# A nanobody interface on a bacterial cytochrome c

The nanobody covers a largely helical surface of a cytochrome c from candidate phyla bacteria, where aromatic and aliphatic side chains lie among polar residues and beside a proline-containing loop. All structures and binding effects are computational predictions, with no experimental measurement behind them.

Target sequence: MRGSGGRRAVTRRGAVAGRLLVLLVAALASDGAGADATAQSQIARGRALYVQYCFACHLPGSVGPELTREVLAGMGTARNLFNFIRTAMPQNAPGSLTDQEYWDILAHMLVEAGLLPAEMRPGPETADSIRLAP

Starting nanobody: QVQLQESGGGLVQAGGSLRLSCAASGNISSDYVMGWYRQAPGKERELVAGISNKGHTIYADSVKGRFTISRDNAKNTVYLQMNSLKPEDTAVYYCAVTDYYIRPGGSYKRYWGQGTQVTVSS

Residues are numbered sequentially along each chain, without an antibody scheme. Each variant is made from, and compared with, the best design so far, called the incumbent.

## CDR2 and the flanks of CDR3

Variant 1 combines K54L and H56N in CDR2 with T98I in CDR3 and scores far below the starting design. Originally, binder Lys54 and His56 rest against target Gln52, His56 also meets target Tyr53, and binder Thr98 lies on target Phe55 and Leu59. The variant cannot be placed reliably on the target, and no single replacement can be blamed.

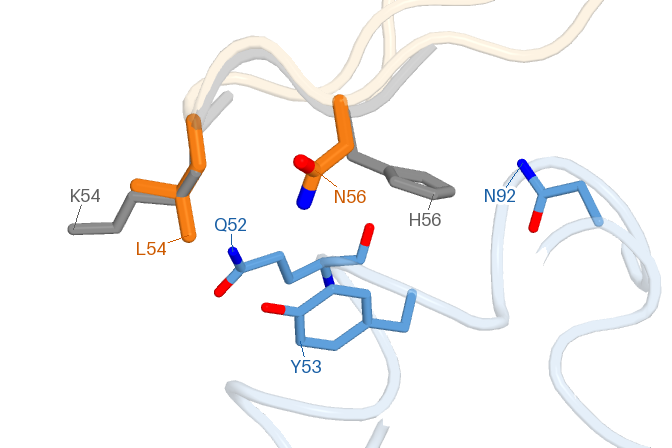
H56N and K54L are overlaid on the earlier pose near target Gln52, Tyr53 and Asn92, with old side chains gray, new ones orange and target residues blue. Each close-up shows one of several predicted models, with close polar atoms joined by dashes; the discussion ignores those that don't recur across predictions.

Variant 2, K54I, is expected to enhance affinity and becomes the incumbent. Binder Ile54 keeps the lysine's contact with target Gln52 and adds Tyr53, while binder His56 loses its contact with Gln52. A branched hydrocarbon probably suits the tyrosine ring better than a flexible, charged chain does. The similar leucine in variant 1 is not a fair comparison, since other replacements accompany it.

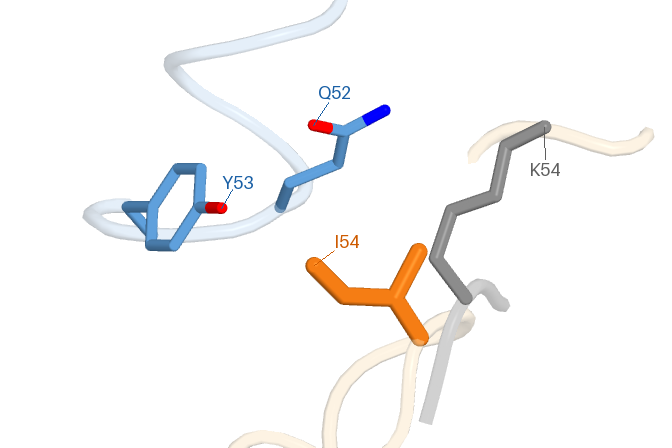
K54I is shown beside target Gln52 and Tyr53.

With T98I and I102S in CDR3, variant 3 scores far below the incumbent. Binder Thr98 ordinarily contacts target Phe55 and Leu59, and binder Ile102 lies along target Arg47 and Glu112, but the new complex is too uncertain to interpret. T98I is shared with variant 1, suggesting, without proving, that a larger side chain fits poorly here.

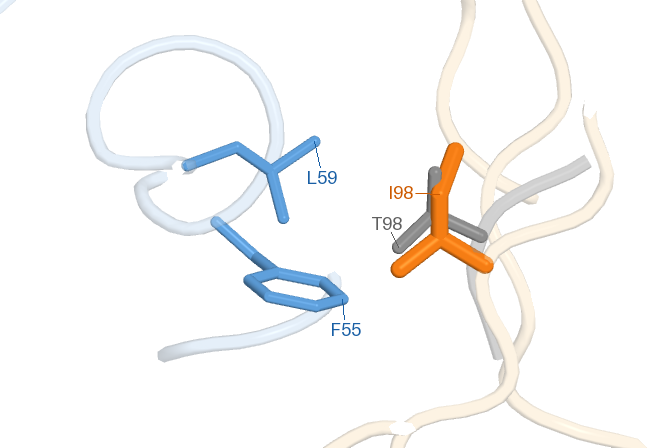
T98I is shown with target Phe55 and Leu59.

Variant 4 pairs Y32W in CDR1 with H56Q and is expected to reduce affinity sharply. In the incumbent, binder Tyr32 only grazes target Val51, and binder His56 leans on target Tyr53. No dependable binding arrangement emerges, and these modest original contacts do not explain so large a loss.

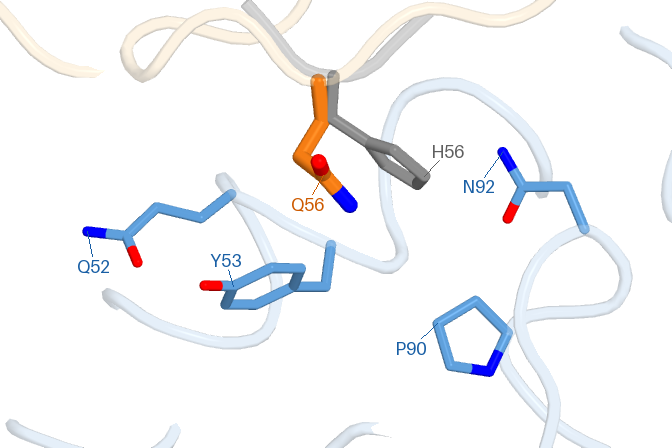
H56Q appears near target Gln52, Tyr53, Pro90 and Asn92.

Variant 5 introduces I58N in CDR2 with D99E and Y108H in CDR3 and scores above the incumbent, so all three are carried forward. Where binder Ile58 rests on target Ala56 and Cys57, Asn58 hydrogen-bonds to the Ala56 backbone and contacts Cys57 and Val63. Binder Glu99 brushes target Phe55, whereas the aspartate has no persistent partner. Binder His108 keeps the tyrosine's contact with target Phe55 but not Pro60, and binder Ile102 no longer lies against target Glu112. Pairing an amide with the target backbone plausibly helps, although its contribution is not isolated.

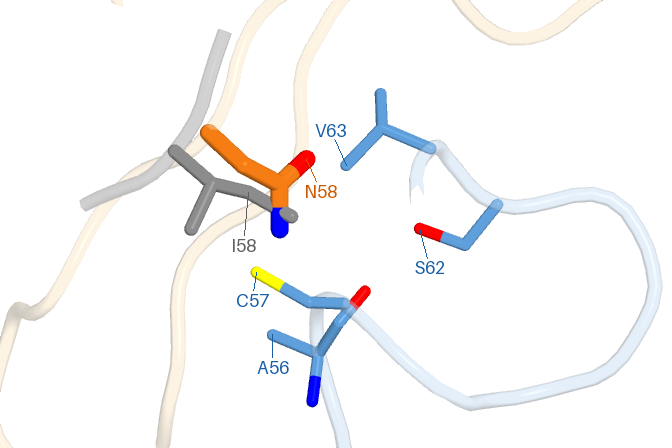
I58N is drawn with target Ala56, Cys57, Ser62 and Val63.

## The target helix from Arg47 to Ala56

Variant 6, carrying V33M in CDR1 and Y100I in CDR3, scores far below the incumbent. Binder Val33 normally sits on target Phe55 and Ala56. Binder Tyr100 spans target Arg47, Tyr50, Val51, Phe55 and His108, and hydrogen-bonds to that histidine. The variant has no trustworthy placement; removal of the ring, crowding by methionine or both could be responsible.

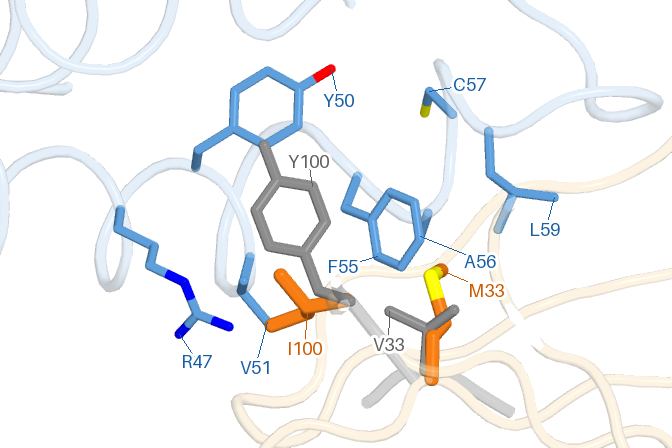
Y100I and V33M are overlaid on the earlier pose near target Arg47, Tyr50, Val51, Phe55 and Ala56.

Y32I and I54P together, in variant 7, are expected to reduce affinity greatly. Binder Ile32 loses the tyrosine's faint contact with target Val51, and binder Pro54 retains target Gln52 but releases Tyr53. Binder Asp31 also stops packing against target Arg47 and Val51. New contacts from binder Val33, His56 and Asn58 to target Leu59, Gln52 and Ala56, respectively, apparently fail to compensate.

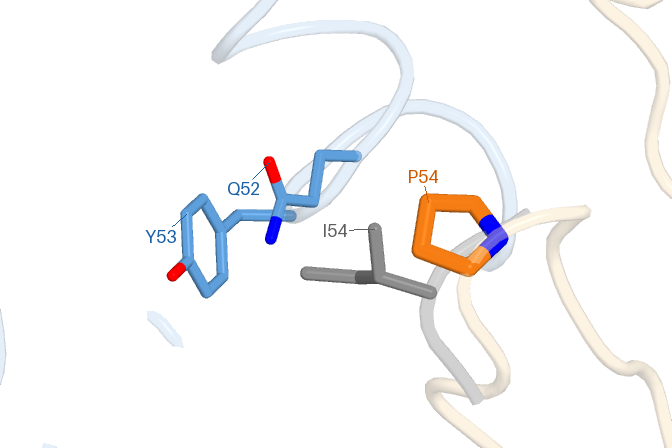
I54P is shown beside target Gln52 and Tyr53.

Variant 8, Y101F in CDR3, scores about level with the incumbent and is not retained. Binder Tyr101 only skims target Arg47 and Glu112, while Phe101 rests against Glu112 and hydrogen-bonds to Arg47 through its own backbone. The tyrosine hydroxyl seems dispensable, and the added contacts bring no evident benefit.

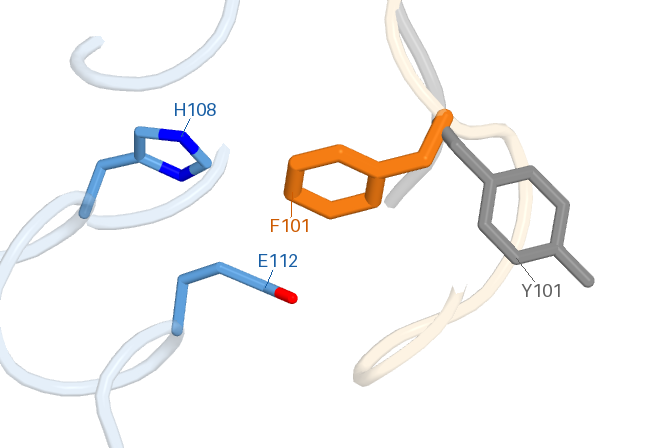
Y101F appears with target His108 and Glu112.

Variant 9 makes the single replacement Y100D and scores far below the incumbent. The binder gives up the ring that contacts target Arg47, Tyr50, Val51 and Phe55, along with the hydroxyl available to target His108, and no credible complex is obtained. A short, charged aspartate probably cannot cover this largely nonpolar patch and would be costly to bury in it.

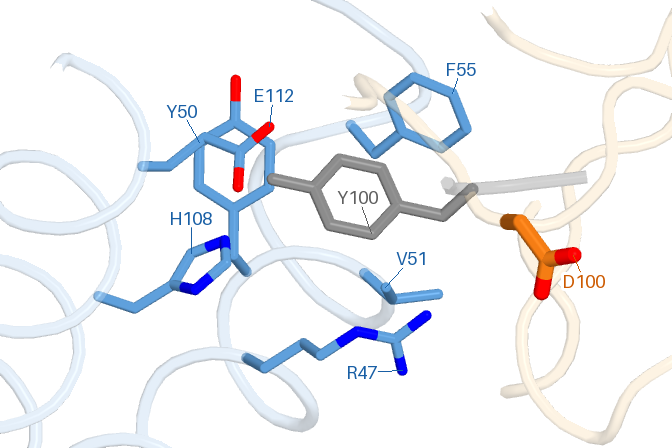
Y100D is overlaid on the earlier pose among target Arg47, Tyr50, Val51, Phe55, His108 and Glu112.

## The CDR3 loop and the CDR2 edge

Variant 10 combines H56N with I102G and is expected to enhance affinity; it becomes the incumbent. Binder Asn56 preserves the histidine's contact with target Tyr53 and adds a hydrogen bond to the Gln52 backbone. Binder position 102 makes only glancing contacts before and after, but its neighbors engage: binder Pro104 settles on target Tyr50 and Met109, and binder Gly105 forms a main-chain hydrogen bond with the backbone of target Leu67. Glycine may give CDR3 the freedom to bend toward this surface, though neither replacement is tested alone.

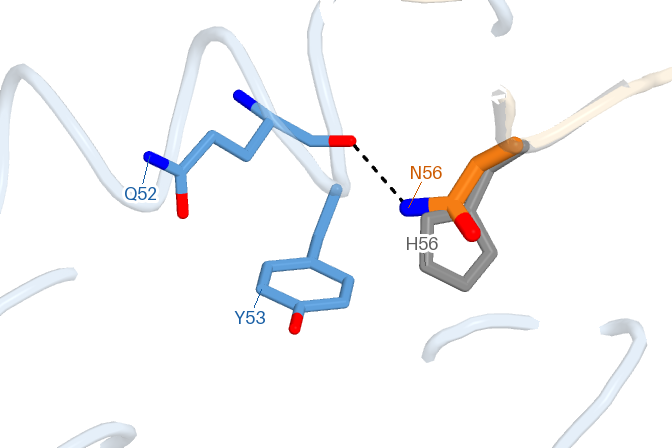
H56N is shown with target Gln52 and Tyr53.

Variant 11 changes CDR3 by Y100H, Y101W and R103K and scores far below the incumbent. Binder His100 keeps target Tyr50, Val51 and Phe55 and the backbone hydrogen bond to Arg47. However, it no longer packs against target Arg47 or His108, and hydrogen-bonds to Glu112 in place of that histidine. Binder Trp101 remains peripheral, and Lys103 scarcely reaches target Glu112, on which the arginine rests. The contacts gained by binder Pro104 and Gly105 disappear, suggesting a wider disturbance of the loop.

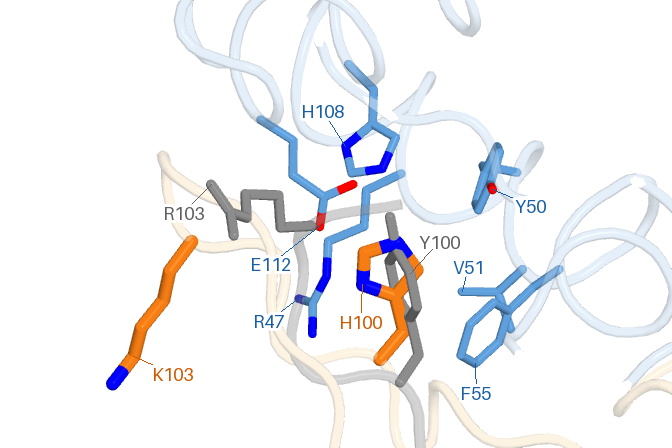
Y100H and R103K are drawn among target Arg47, Tyr50, Val51, Phe55, His108 and Glu112.

Variant 12, H108Y, restores the binder's original tyrosine and is expected to reduce affinity. The larger ring contacts target Pro60 instead of Phe55. Binder Pro104 gains a contact with target Leu67, but binder Gly105 loses its hydrogen bond to that residue. Histidine therefore appears more compatible with this arrangement of CDR3.

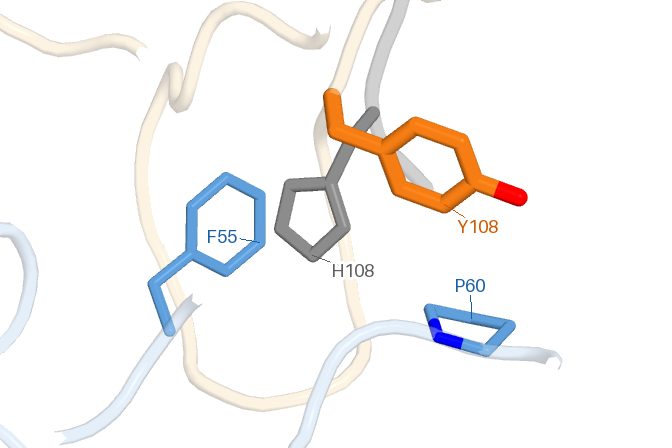
Binder H108Y is shown with target Phe55 and Pro60.

Variant 13, with T98G and Y101W, scores far below the incumbent. Glycine removes the binder side chain that meets target Phe55 and Leu59, while tryptophan enlarges one that hardly reaches target Arg47. The variant's placement is unresolved. Lost support at the base of CDR3 is plausible, but Y101W also occurs in variant 11 and may contribute.

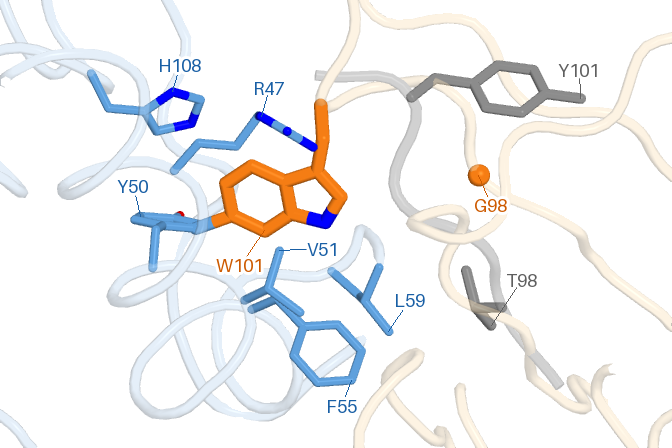
Y101W and T98G appear near target Arg47, Tyr50, Val51, Phe55, Leu59 and His108.

V33R, N56W and N58R make up variant 14, which is expected to reduce affinity severely. In the incumbent, binder Val33 sits on target Phe55 and Ala56, and binder Asn56 and Asn58 hydrogen-bond to the target backbone at Gln52 and Ala56. No reliable complex is modelled, perhaps because three bulky side chains, two of them charged, cannot fit so close to the helix.

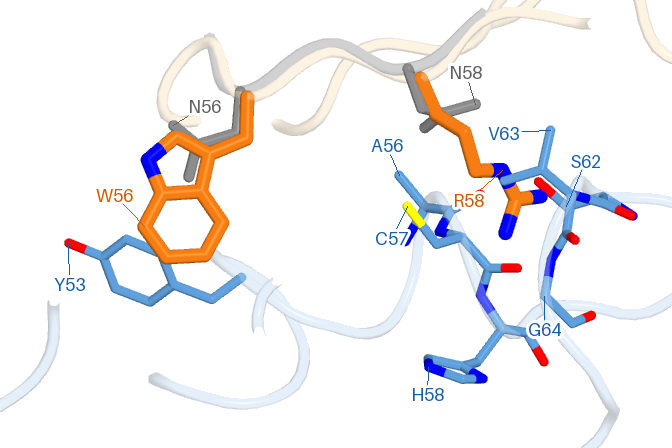
N56W and N58R are overlaid on the earlier pose near target Tyr53, Ala56, Cys57, His58 and Val63.

Variant 15 carries E99D, G102S and H108P and scores far below the incumbent. Locally, little is lost: binder Asp99 still brushes target Phe55, binder Pro108 still rests on it, and binder Ser102 gains a hydrogen bond to target Arg47. Yet binder Pro104 leaves target Tyr50 and Met109, and binder Gly105 loses its bond to target Leu67. Loop shape may matter more here than an added hydrogen bond.

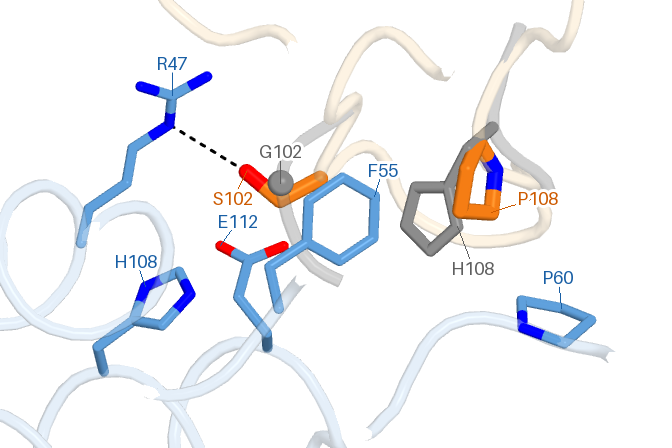
G102S and binder H108P are drawn with target Arg47, Phe55, Pro60, His108 and Glu112.

Variant 16, N56F, is expected to leave affinity essentially unchanged, and the incumbent stands. Binder Phe56 keeps target Tyr53 and trades the asparagine's hydrogen bond to the Gln52 backbone for contacts with target Pro90 and Asn92. Broader packing seems to balance the lost polar interaction.

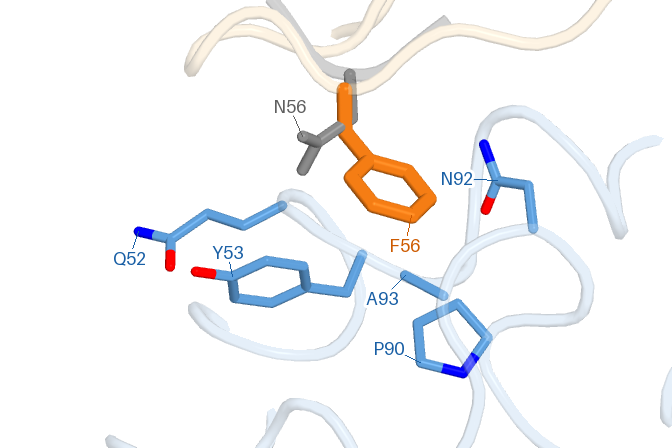
N56F is shown among target Gln52, Tyr53, Pro90, Asn92 and Ala93.

## The whole interface

Variant 10 is the best design overall and scores far above the start, with a confidently predicted interface. It carries K54I, H56N, I58N, D99E, I102G and Y108H.

Final sequence: QVQLQESGGGLVQAGGSLRLSCAASGNISSDYVMGWYRQAPGKERELVAGISNIGNTNYADSVKGRFTISRDNAKNTVYLQMNSLKPEDTAVYYCAVTEYYGRPGGSHKRYWGQGTQVTVSS

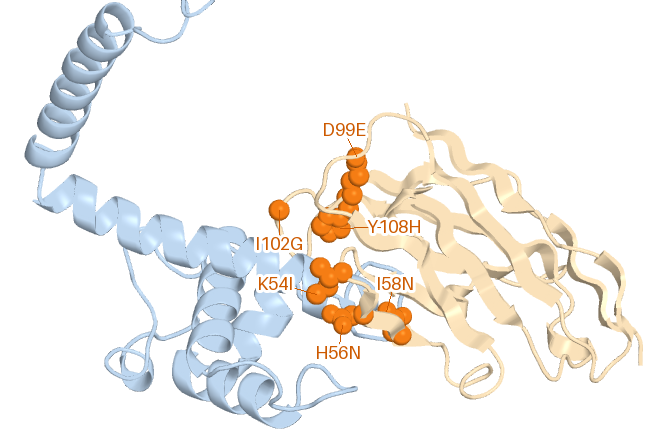
The final complex shows the target in pale blue and the binder in pale orange, with side chains that differ from the start as orange spheres.

The predictions favor a tyrosine at binder position 100, covering target Arg47, Tyr50, Val51 and Phe55 while hydrogen-bonding to target His108. Around target Phe55, they favor histidine over tyrosine at binder position 108 and retention of the compact Val33 and Thr98, although those two are replaced only in combinations. In CDR2, the preferred pattern is a hydrophobic Ile54 against target Tyr53, with Asn56 and Asn58 bonding to the target backbone; phenylalanine serves about equally at 56. In CDR3, binder Gly102 accompanies a loop shape that brings Pro104 onto target Tyr50 and Met109 and pairs binder Gly105 with target Leu67.

The predictions disfavor replacing binder Tyr100, placing several bulky residues together around target Ala56, and any CDR3 change that breaks the backbone bond to target Leu67, even when it adds a contact elsewhere.